Changing a nanobody against a Dermacoccus TOBE domain-containing protein

Our target is a TOBE domain-containing protein from Dermacoccus, with this sequence: MAGHSGFIGSPAMNLFEVPIKDGKVLLGTSSIPMPTSANPKANRVTLGIRPEDLAPADEGLKVDVVMVEELGADAYVYGKTQADGEEYQVMARVDGRRPPKKGDTIFFAPKTDHIHLFDVETGERVND

Our starting nanobody, numbered sequentially rather than by an antibody scheme, is: EVQLVESGGGLVQAGGSLRLSCVASGITSISDNMAWYRQPPGNERDWVATIRKGKIYYADSVKGRFTVSRDNAKNTLYLQMNSLEPEDTATYYCWDNERIIWGQGTLVTVSS

Backbone model:
């Protein structure tokens, strides 16, 4: 689709309400270390991950692909996933040369240095 | 078919206020997971705020100045923008995360 580079490269913020256990945020099969700057008040947090910070992997967040938007060098994958017993719609940016297809099941691993954390009750950011 | 239409953009002086509206059509209610994004001229679209199950999350750059609200009876999501700065100049987009639908955008220009 010609002409979409300026409008399609923008990241959505994927938000997941997920538990904290033993100093780690749990997303799918991934355990993400809490940044040293984070100070959550509870055993749960809202975890924000941009589409470019979800990378295809052998395990992690299991995503059932609903739609793929091919942009040339990149593609956006839109899918459904489960986190802590709740269904989420998720968006990920992947390499556009061999993108997944509608109906595929793939896994994503979060880039642990690029997470955003928010207090579940107040919405206040709890990490820098 | 479901459509999101933003309105309320325009030219405003720094320090001023605007309220943007995002009206959903083709559905009986807007989803529980809606967001606002903005695309400054020549830059990528950037996250502004999300409302999910009644909880609201803001990007650091707008927190304290912008307020999200919704009116379920009108199928409308609002963005109240106060204390506007020239850096807030952008096309603002409404996003329905559950339906995977972008609005068409409304331009906000903040002059010094």
């Amino acid at each position: 689709m010609a002409g979409h580079s300026g409008f399609i490269g923008s990241p959505a913020m994927n938000l997941f309400e997920v538990p904290i256990k033993d100093g780690k945020v749990l997303l799918g099969t991934s355990s993400i270390p809490m940044p040293t700057s984070a100070n959550p008040k509870a055993n749960r947090v809202t975890l924000g991950i941009r589409p470019e910070d979800l990378a295809p992997a052998d395990e992690g967040l299991k995503v059932d692909v609903v739609m793929v938007e091919e942009l040339g060098a990149d593609a956006y994958v839109y899918g459904k996933t489960q986190a802590d017993g709740e269904e989420y719609q998720v968006m990920a940016r992947v390499d556009g040369r061999r993108p997944p297809k509608k109906g595929d099941t793939i896994f994503f691993a979060p880039k642990t240095d690029h997470i955003h954390l928010f207090d579940v009750e107040t919405g206040e950011r709890v990490n820098d | 078919e479901v459509q999101l239409v933003e309105s309320g953009g325009g030219l405003v002086q720094a320090g001023g206020s605007l309220r943007l509206s995002c009206v959903a059509s083709g559905i009986t209610s807007i989803s529980d997971n809606m967001a606002w994004y903005r695309q400054p001229p020549g830059n990528e679209r950037d996250w502004v705020a999300t409302i999910r199950k009644g909880k609201i999350y803001y990007a650091d750059s707008v927190k304290g100045r912008f307020t999200v609200s919704r009116d379920n009876a009108k199928n409308t999501l609002y963005l109240q923008m106060n204390s506007l700065e020239p850096e807030d100049t952008a096309t603002y987009y409404c996003w329905d995360n559950e339906r995977i639908i972008w609005g068409q955008g409304t331009l906000v220009t903040v002059s010094s």

All the structures and binding changes here are computer predictions, not laboratory measurements.

We begin with E98D, in the nanobody's CDR3, where Glu98 just grazes the target's Gln89. Against the starting sequence, it likely ties on binding. The shorter aspartate keeps the charge and the same faint contact, so the target presumably sees little difference. We keep the start as our parent sequence, the best so far, on which each round builds.

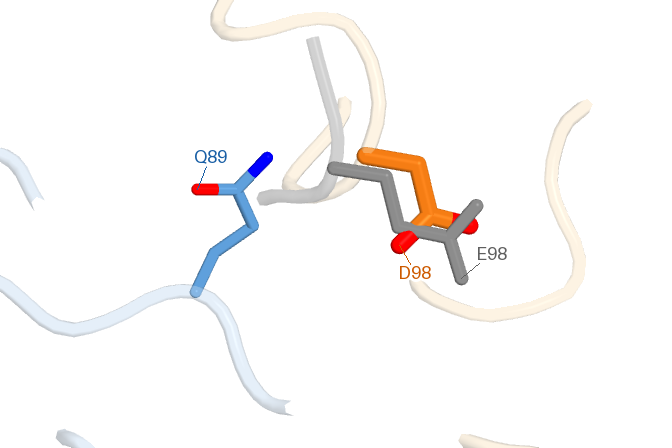
E98D beside the target's Gln89, with the old side chain in gray, the new one in orange and the target in blue. These views use one predicted model apiece and draw its polar contacts as dashes; some don't hold up in repeat predictions, and the text doesn't count them.

Round two pairs K53S with I56L in CDR2. Lys53 forms a salt bridge with the target's Glu86, while Ile56 brushes its Thr122 and Gly123. The pair probably impairs binding. Ser53 finds no steady partner, Leu56 stays peripheral, and the nanobody's Lys63 loses its bridge to the target's Glu124. Losing charge pairs is a plausible cause, though we cannot separate the changes. Neither stays.

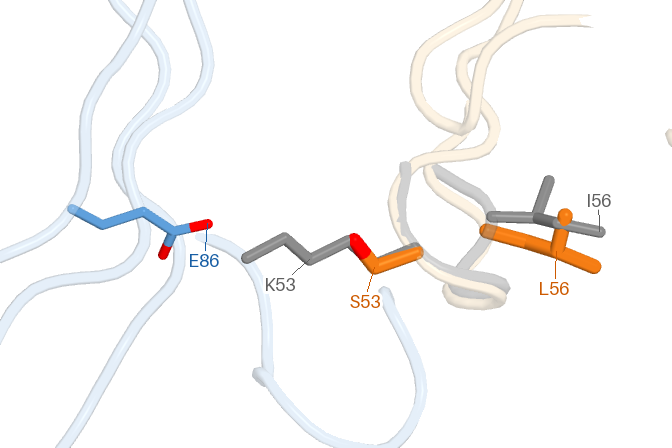
K53S and I56L, with the target's Glu86.

Next comes Y58R, also in CDR2, where Tyr58 lightly touches the target's Phe118. This variant's engagement with the target likely intensifies. Arg58 still grazes Phe118 and now reaches the target's Glu124 too. A positive charge may suit this acidic loop, although no salt bridge appears and such light contacts explain little. Y58R enters the parent sequence.

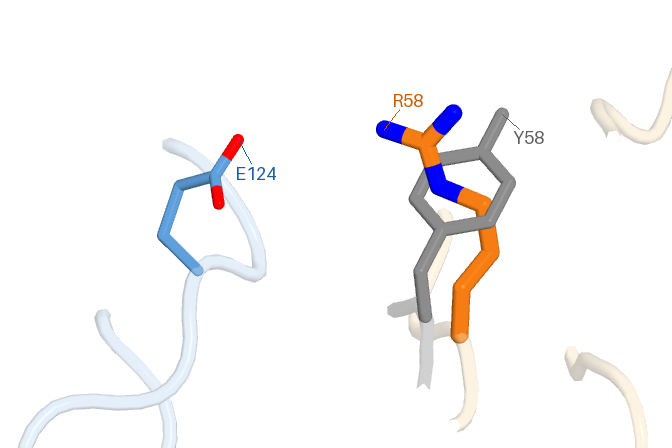
Y58R near the target's Glu124.

Round four combines Y57F in CDR2 with I100L in CDR3. Tyr57 rests against the target's Leu15, Thr46, Phe118 and Gly123, and hydrogen-bonds to Thr46; Ile100 lies against the target's Tyr78. Modeled together, the changes appear to impair binding. Both new residues keep those packing partners, but phenylalanine has no hydroxyl and the hydrogen bond goes. That loss or the leucine's different shape could be responsible. We drop both.

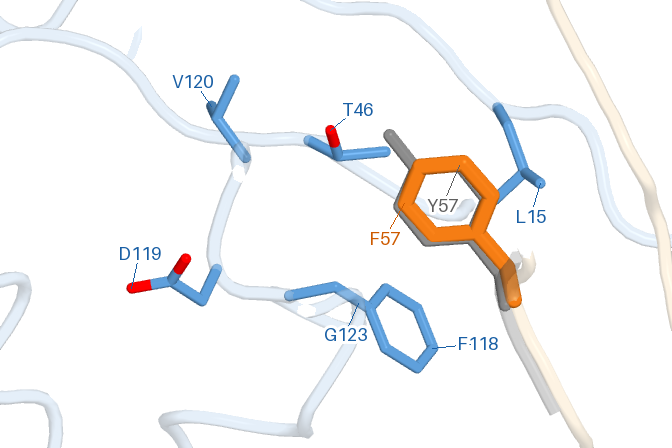
Y57F among the target's Leu15, Thr46, Phe118 and Gly123.

Now take K55R. In CDR2, Lys55 pairs with the target's Glu17 and leans on its Val120. Against the parent sequence, this change likely ties on binding. Arg55 keeps both contacts and adds a salt bridge to the target's Glu121, while the nanobody's Tyr57 gains a hydrogen bond to the Val120 backbone. Extra contacts, you see, need not improve a prediction; perhaps either positive residue does the job. Lysine stays.

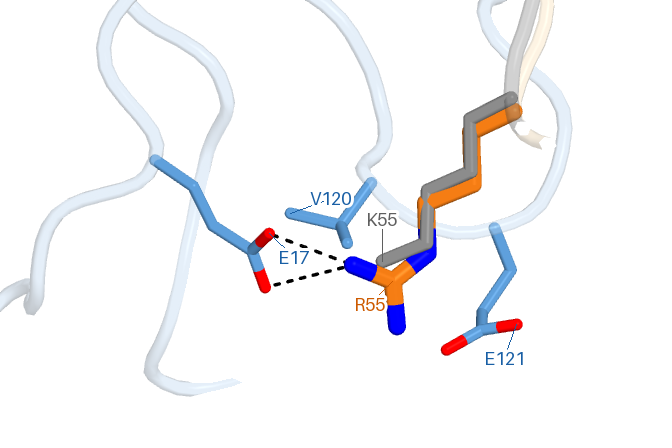
K55R with the target's Glu17, Val120 and Glu121.

Round six is R58S, replacing the arginine that skims the target's Phe118 and Glu124. It probably weakens binding. Serine retains only the slight touch on Phe118. Since both tyrosine and serine fare worse than arginine, its charge and reach seem to matter more than simply removing the ring. We keep Arg58.

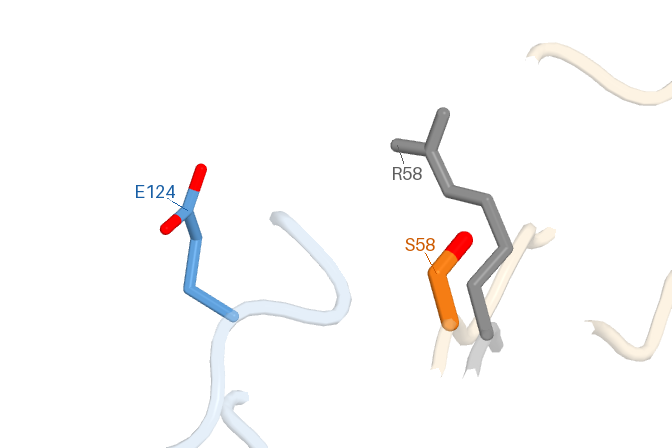
R58S near the target's Glu124.

With Y57S, we return to the tyrosine that covers the target's Leu15, Thr46, Phe118 and Gly123 and bonds to Thr46. The variant's engagement likely fades. Serine hardly reaches those residues, and the nanobody shifts: its Trp47 settles against the target's Leu15, while its Trp95 leaves the target's Met91. Serine may offer too little nonpolar surface for this patch, and the parent sequence stands.

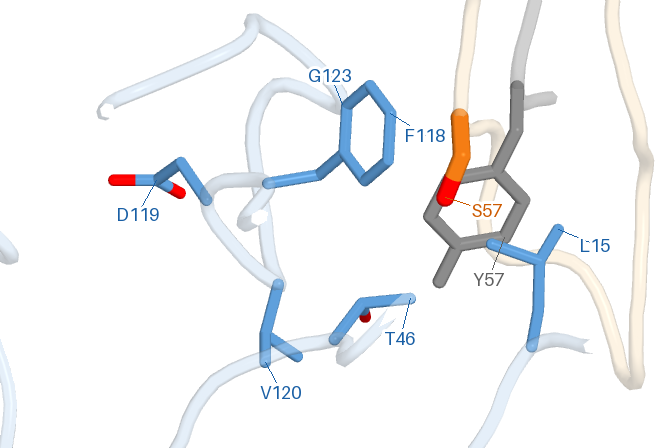
Y57S with the target's Leu15, Thr46, Phe118 and Gly123.

Round eight tries Y57L, replacing the same ring and its hydrogen bond to the target's Thr46. In the model, it appears to impair binding. Leucine packs against the target's Leu15, Thr46 and Phe118, but gives up Gly123 and the hydrogen bond. Elsewhere, the nanobody's Trp102 meets the target's Phe7. Hydrophobicity alone seems insufficient at position 57, and we set leucine aside.

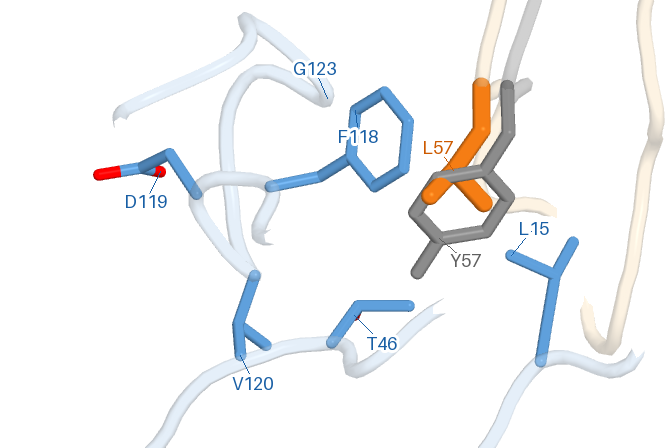
Y57L with the target's Leu15, Thr46, Phe118 and Gly123.

Now we make K53N and K55Y together. Lys53 pairs with the target's Glu86, and Lys55 with its Glu17, while also touching Val120. Against the parent sequence, this variant likely loses on binding by a wide margin. Asn53 has no lasting contact, and Tyr55 merely lies against the target's Glu121. The nanobody's Tyr57 gains a bond to the Val120 backbone, but its Arg52 also loses a salt bridge to Glu86. Stripping positive charge from a loop facing glutamates is the likely trouble, though we cannot divide the blame. Both lysines stay.

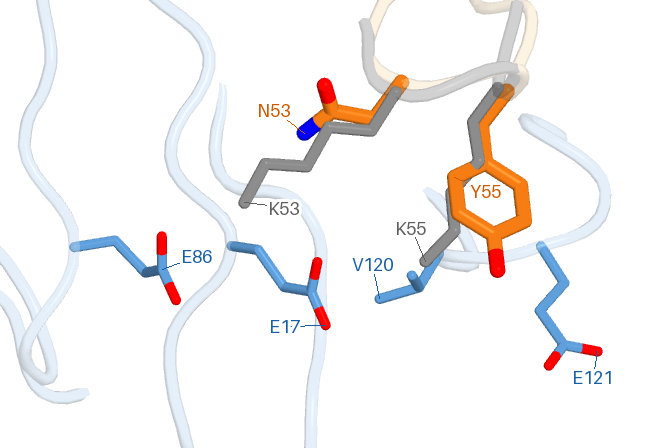
K53N and K55Y with the target's Glu17, Glu86, Val120 and Glu121.

Round ten is R52K. Arg52, in CDR2, forms a salt bridge with the target's Glu86 and lies against its Tyr88. The change probably impairs binding severely. Lysine makes neither contact, bonding instead to the backbone of the target's Leu15, and the nanobody shifts. So charge alone seems inadequate: arginine's flat guanidinium group may be what lets it serve both a carboxylate and a ring. We keep it.

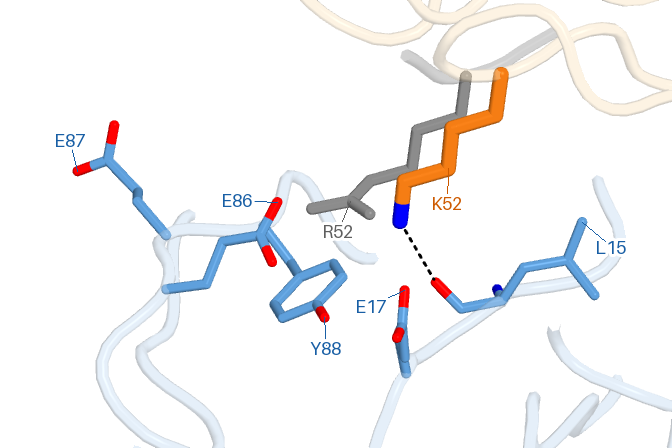
R52K with the target's Leu15, Glu86 and Tyr88.

Next is Y57T, again replacing the tyrosine that spans the target's Leu15, Thr46, Phe118 and Gly123. This variant's engagement likely intensifies. Threonine packs against just Leu15 and Phe118, without the bond to Thr46, and the nanobody repositions. Its Arg58 now forms a backbone-to-backbone hydrogen bond with the target's Gly123, and its Arg45 meets the target's Ser10, while its Tyr37 leaves the target's Pro11. Perhaps threonine is compact enough to let the backbones approach, unlike leucine or the rings, while its methyl group supplies packing that serine lacks. Y57T joins the parent sequence.

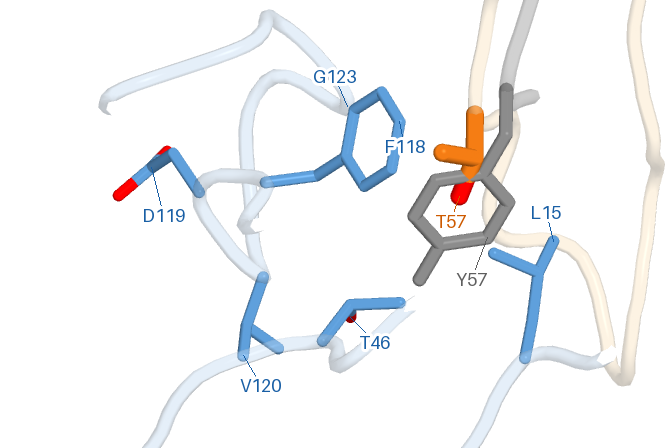
Y57T with the target's Leu15, Thr46, Phe118 and Gly123.

Round twelve brings R52Y. Besides contacting the target's Glu86 and Tyr88, Arg52 now hydrogen-bonds to the backbone of its Glu87. As modeled, the change appears to impair binding greatly. Tyrosine keeps only the packing against Tyr88. The nanobody's Asp60 gains a salt bridge with the target's Arg125, but its Arg58 loses the Gly123 bond and its Trp95 leaves the target's Tyr78 and Met91. A ring apparently cannot replace arginine's polar contacts, so Arg52 stays.

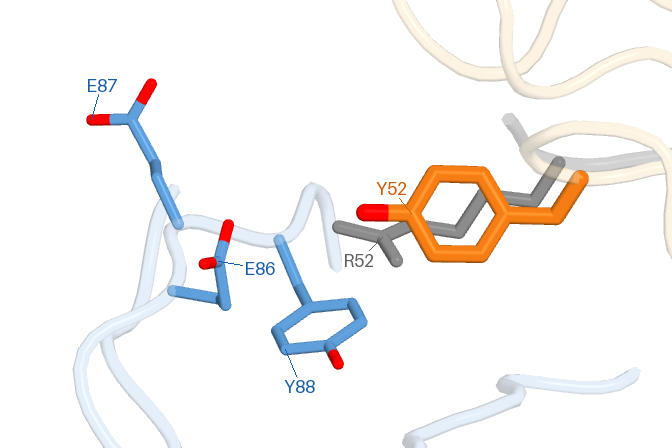
R52Y with the target's Glu86, Glu87 and Tyr88.

Now we combine N33E, in CDR1, with E98D. Asn33 has no steady target contact, and Glu98 by now rests against the target's Gln89. Against the parent sequence, the pair likely wins on binding. Glu33 grazes the target's Tyr88, and Asp98 bonds to Gln89 through its own backbone. The nanobody's Ile100 also gains contact with Gln89, while its Arg45 leaves the target's Ser10. CDR3 may sit more snugly on this strand. E98D alone tied earlier, but in a different parent sequence, so neither change gets sole credit. Both go forward.

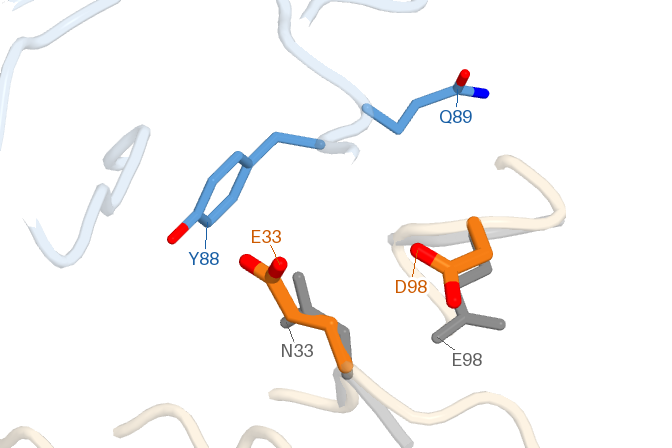
N33E and E98D with the target's Tyr88 and Gln89.

Round fourteen pairs I56L with R58Y. Ile56 brushes the target's Thr122 and Gly123, while Arg58 hydrogen-bonds to the backbone of each. Together, the changes probably impair binding sharply. The nanobody docks differently, with Leu56 against the target's Glu87, Tyr88 and Gln89, bonded backbone to backbone with Glu87, and Tyr58 just touching Glu87. Losing the arginine's hold may permit the move, though the leucine could contribute. We keep neither.

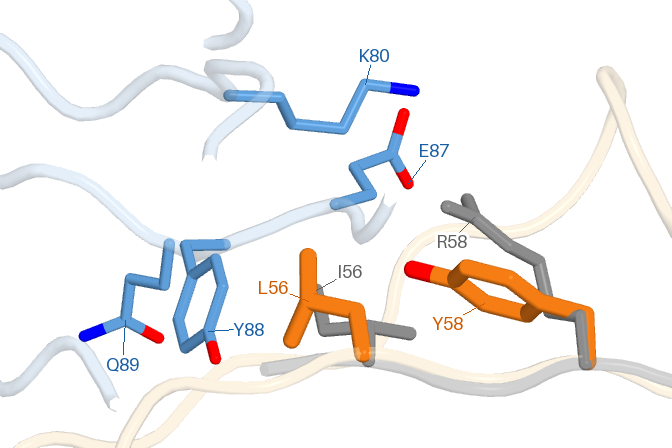
I56L and R58Y with the target's Lys80, Glu87, Tyr88 and Gln89, the old nanobody laid onto the new pose.

Then comes R52L, replacing the arginine that holds the target's Glu86, Glu87 and Tyr88. This variant's engagement likely fades dramatically. Leucine only skims the target's Leu15 and Tyr88, and a bridge from the nanobody's Asp60 to the target's Arg125 does not appear to compensate. As with lysine and tyrosine, the Glu86 bridge is gone, suggesting that it helps anchor the interface. Arginine remains.

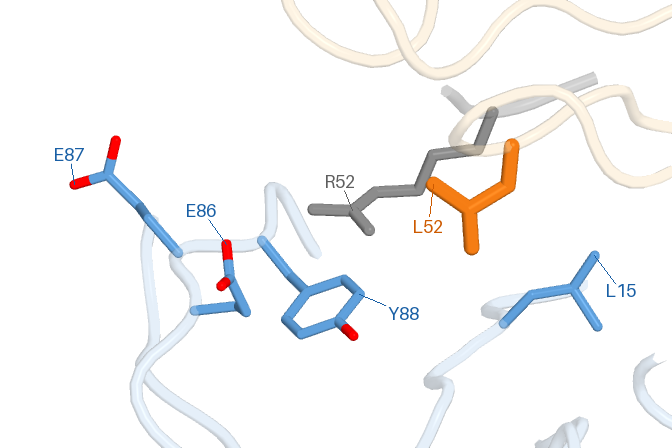
R52L with the target's Leu15, Glu86, Glu87 and Tyr88.

Round sixteen makes I56P and R58H, where Ile56 grazes the target's Thr122 and Gly123 and Arg58 bonds to their backbone. The modeled pair appears to impair binding heavily. Pro56 stays peripheral, and His58 only brushes the target's Phe118 and Gly123, with those bonds gone. The nanobody's Asp60 pairs with the target's Arg125, but its Lys63 leaves Glu124. Histidine's shorter reach or proline's constraint on the backbone could be responsible. We discard both.

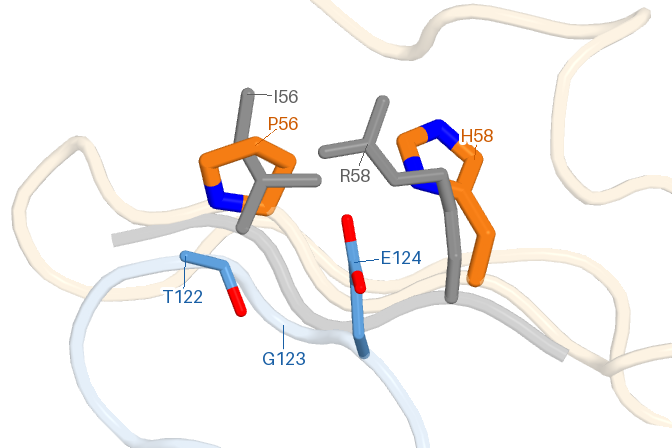
I56P and R58H with the target's Thr122, Gly123 and Glu124.

Our best design, then, comes from round thirteen and carries N33E, Y57T, Y58R and E98D. It is predicted to bind far better than the start, with a confidently modeled interface. Here is its sequence: EVQLVESGGGLVQAGGSLRLSCVASGITSISDEMAWYRQPPGNERDWVATIRKGKITRADSVKGRFTVSRDNAKNTLYLQMNSLEPEDTATYYCWDNDRIIWGQGTLVTVSS

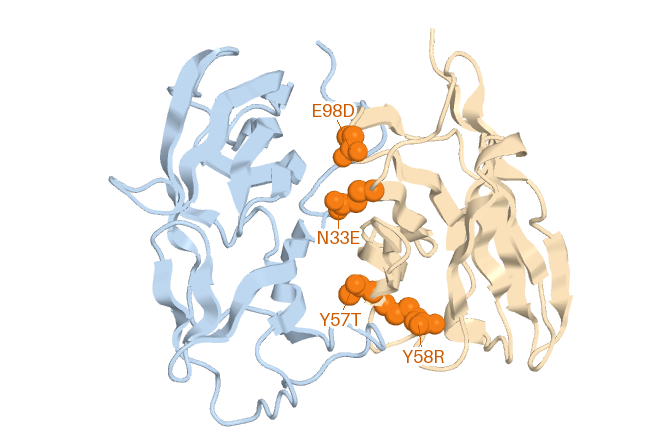
The final complex, with the target in pale blue, the nanobody in pale orange and the changed side chains as orange spheres.

So what does this target want? The predictions favor a positively charged CDR2: arginine at 52 for the target's Glu86, Glu87 and Tyr88, lysine at 53 for Glu86, lysine or arginine at 55 for Glu17, and arginine at 58 beside Thr122 and Gly123. At 57, they favor compact, branched threonine against the target's Leu15 and Phe118. They also favor Glu33 and Asp98 as a pair, near the target's Tyr88 and Gln89.

Other nanobody contacts persist without being tested individually: Tyr37 and Trp47 cover the target's Met13 and its surroundings, Asp46 pairs with its Arg50, and Trp95 and Ile100 lie against its Tyr78. The predictions argue against replacing Arg52, even with lysine, against removing positive charge from CDR2, and against serine or leucine at 57. They also caution us against judging a change just by the contacts it adds.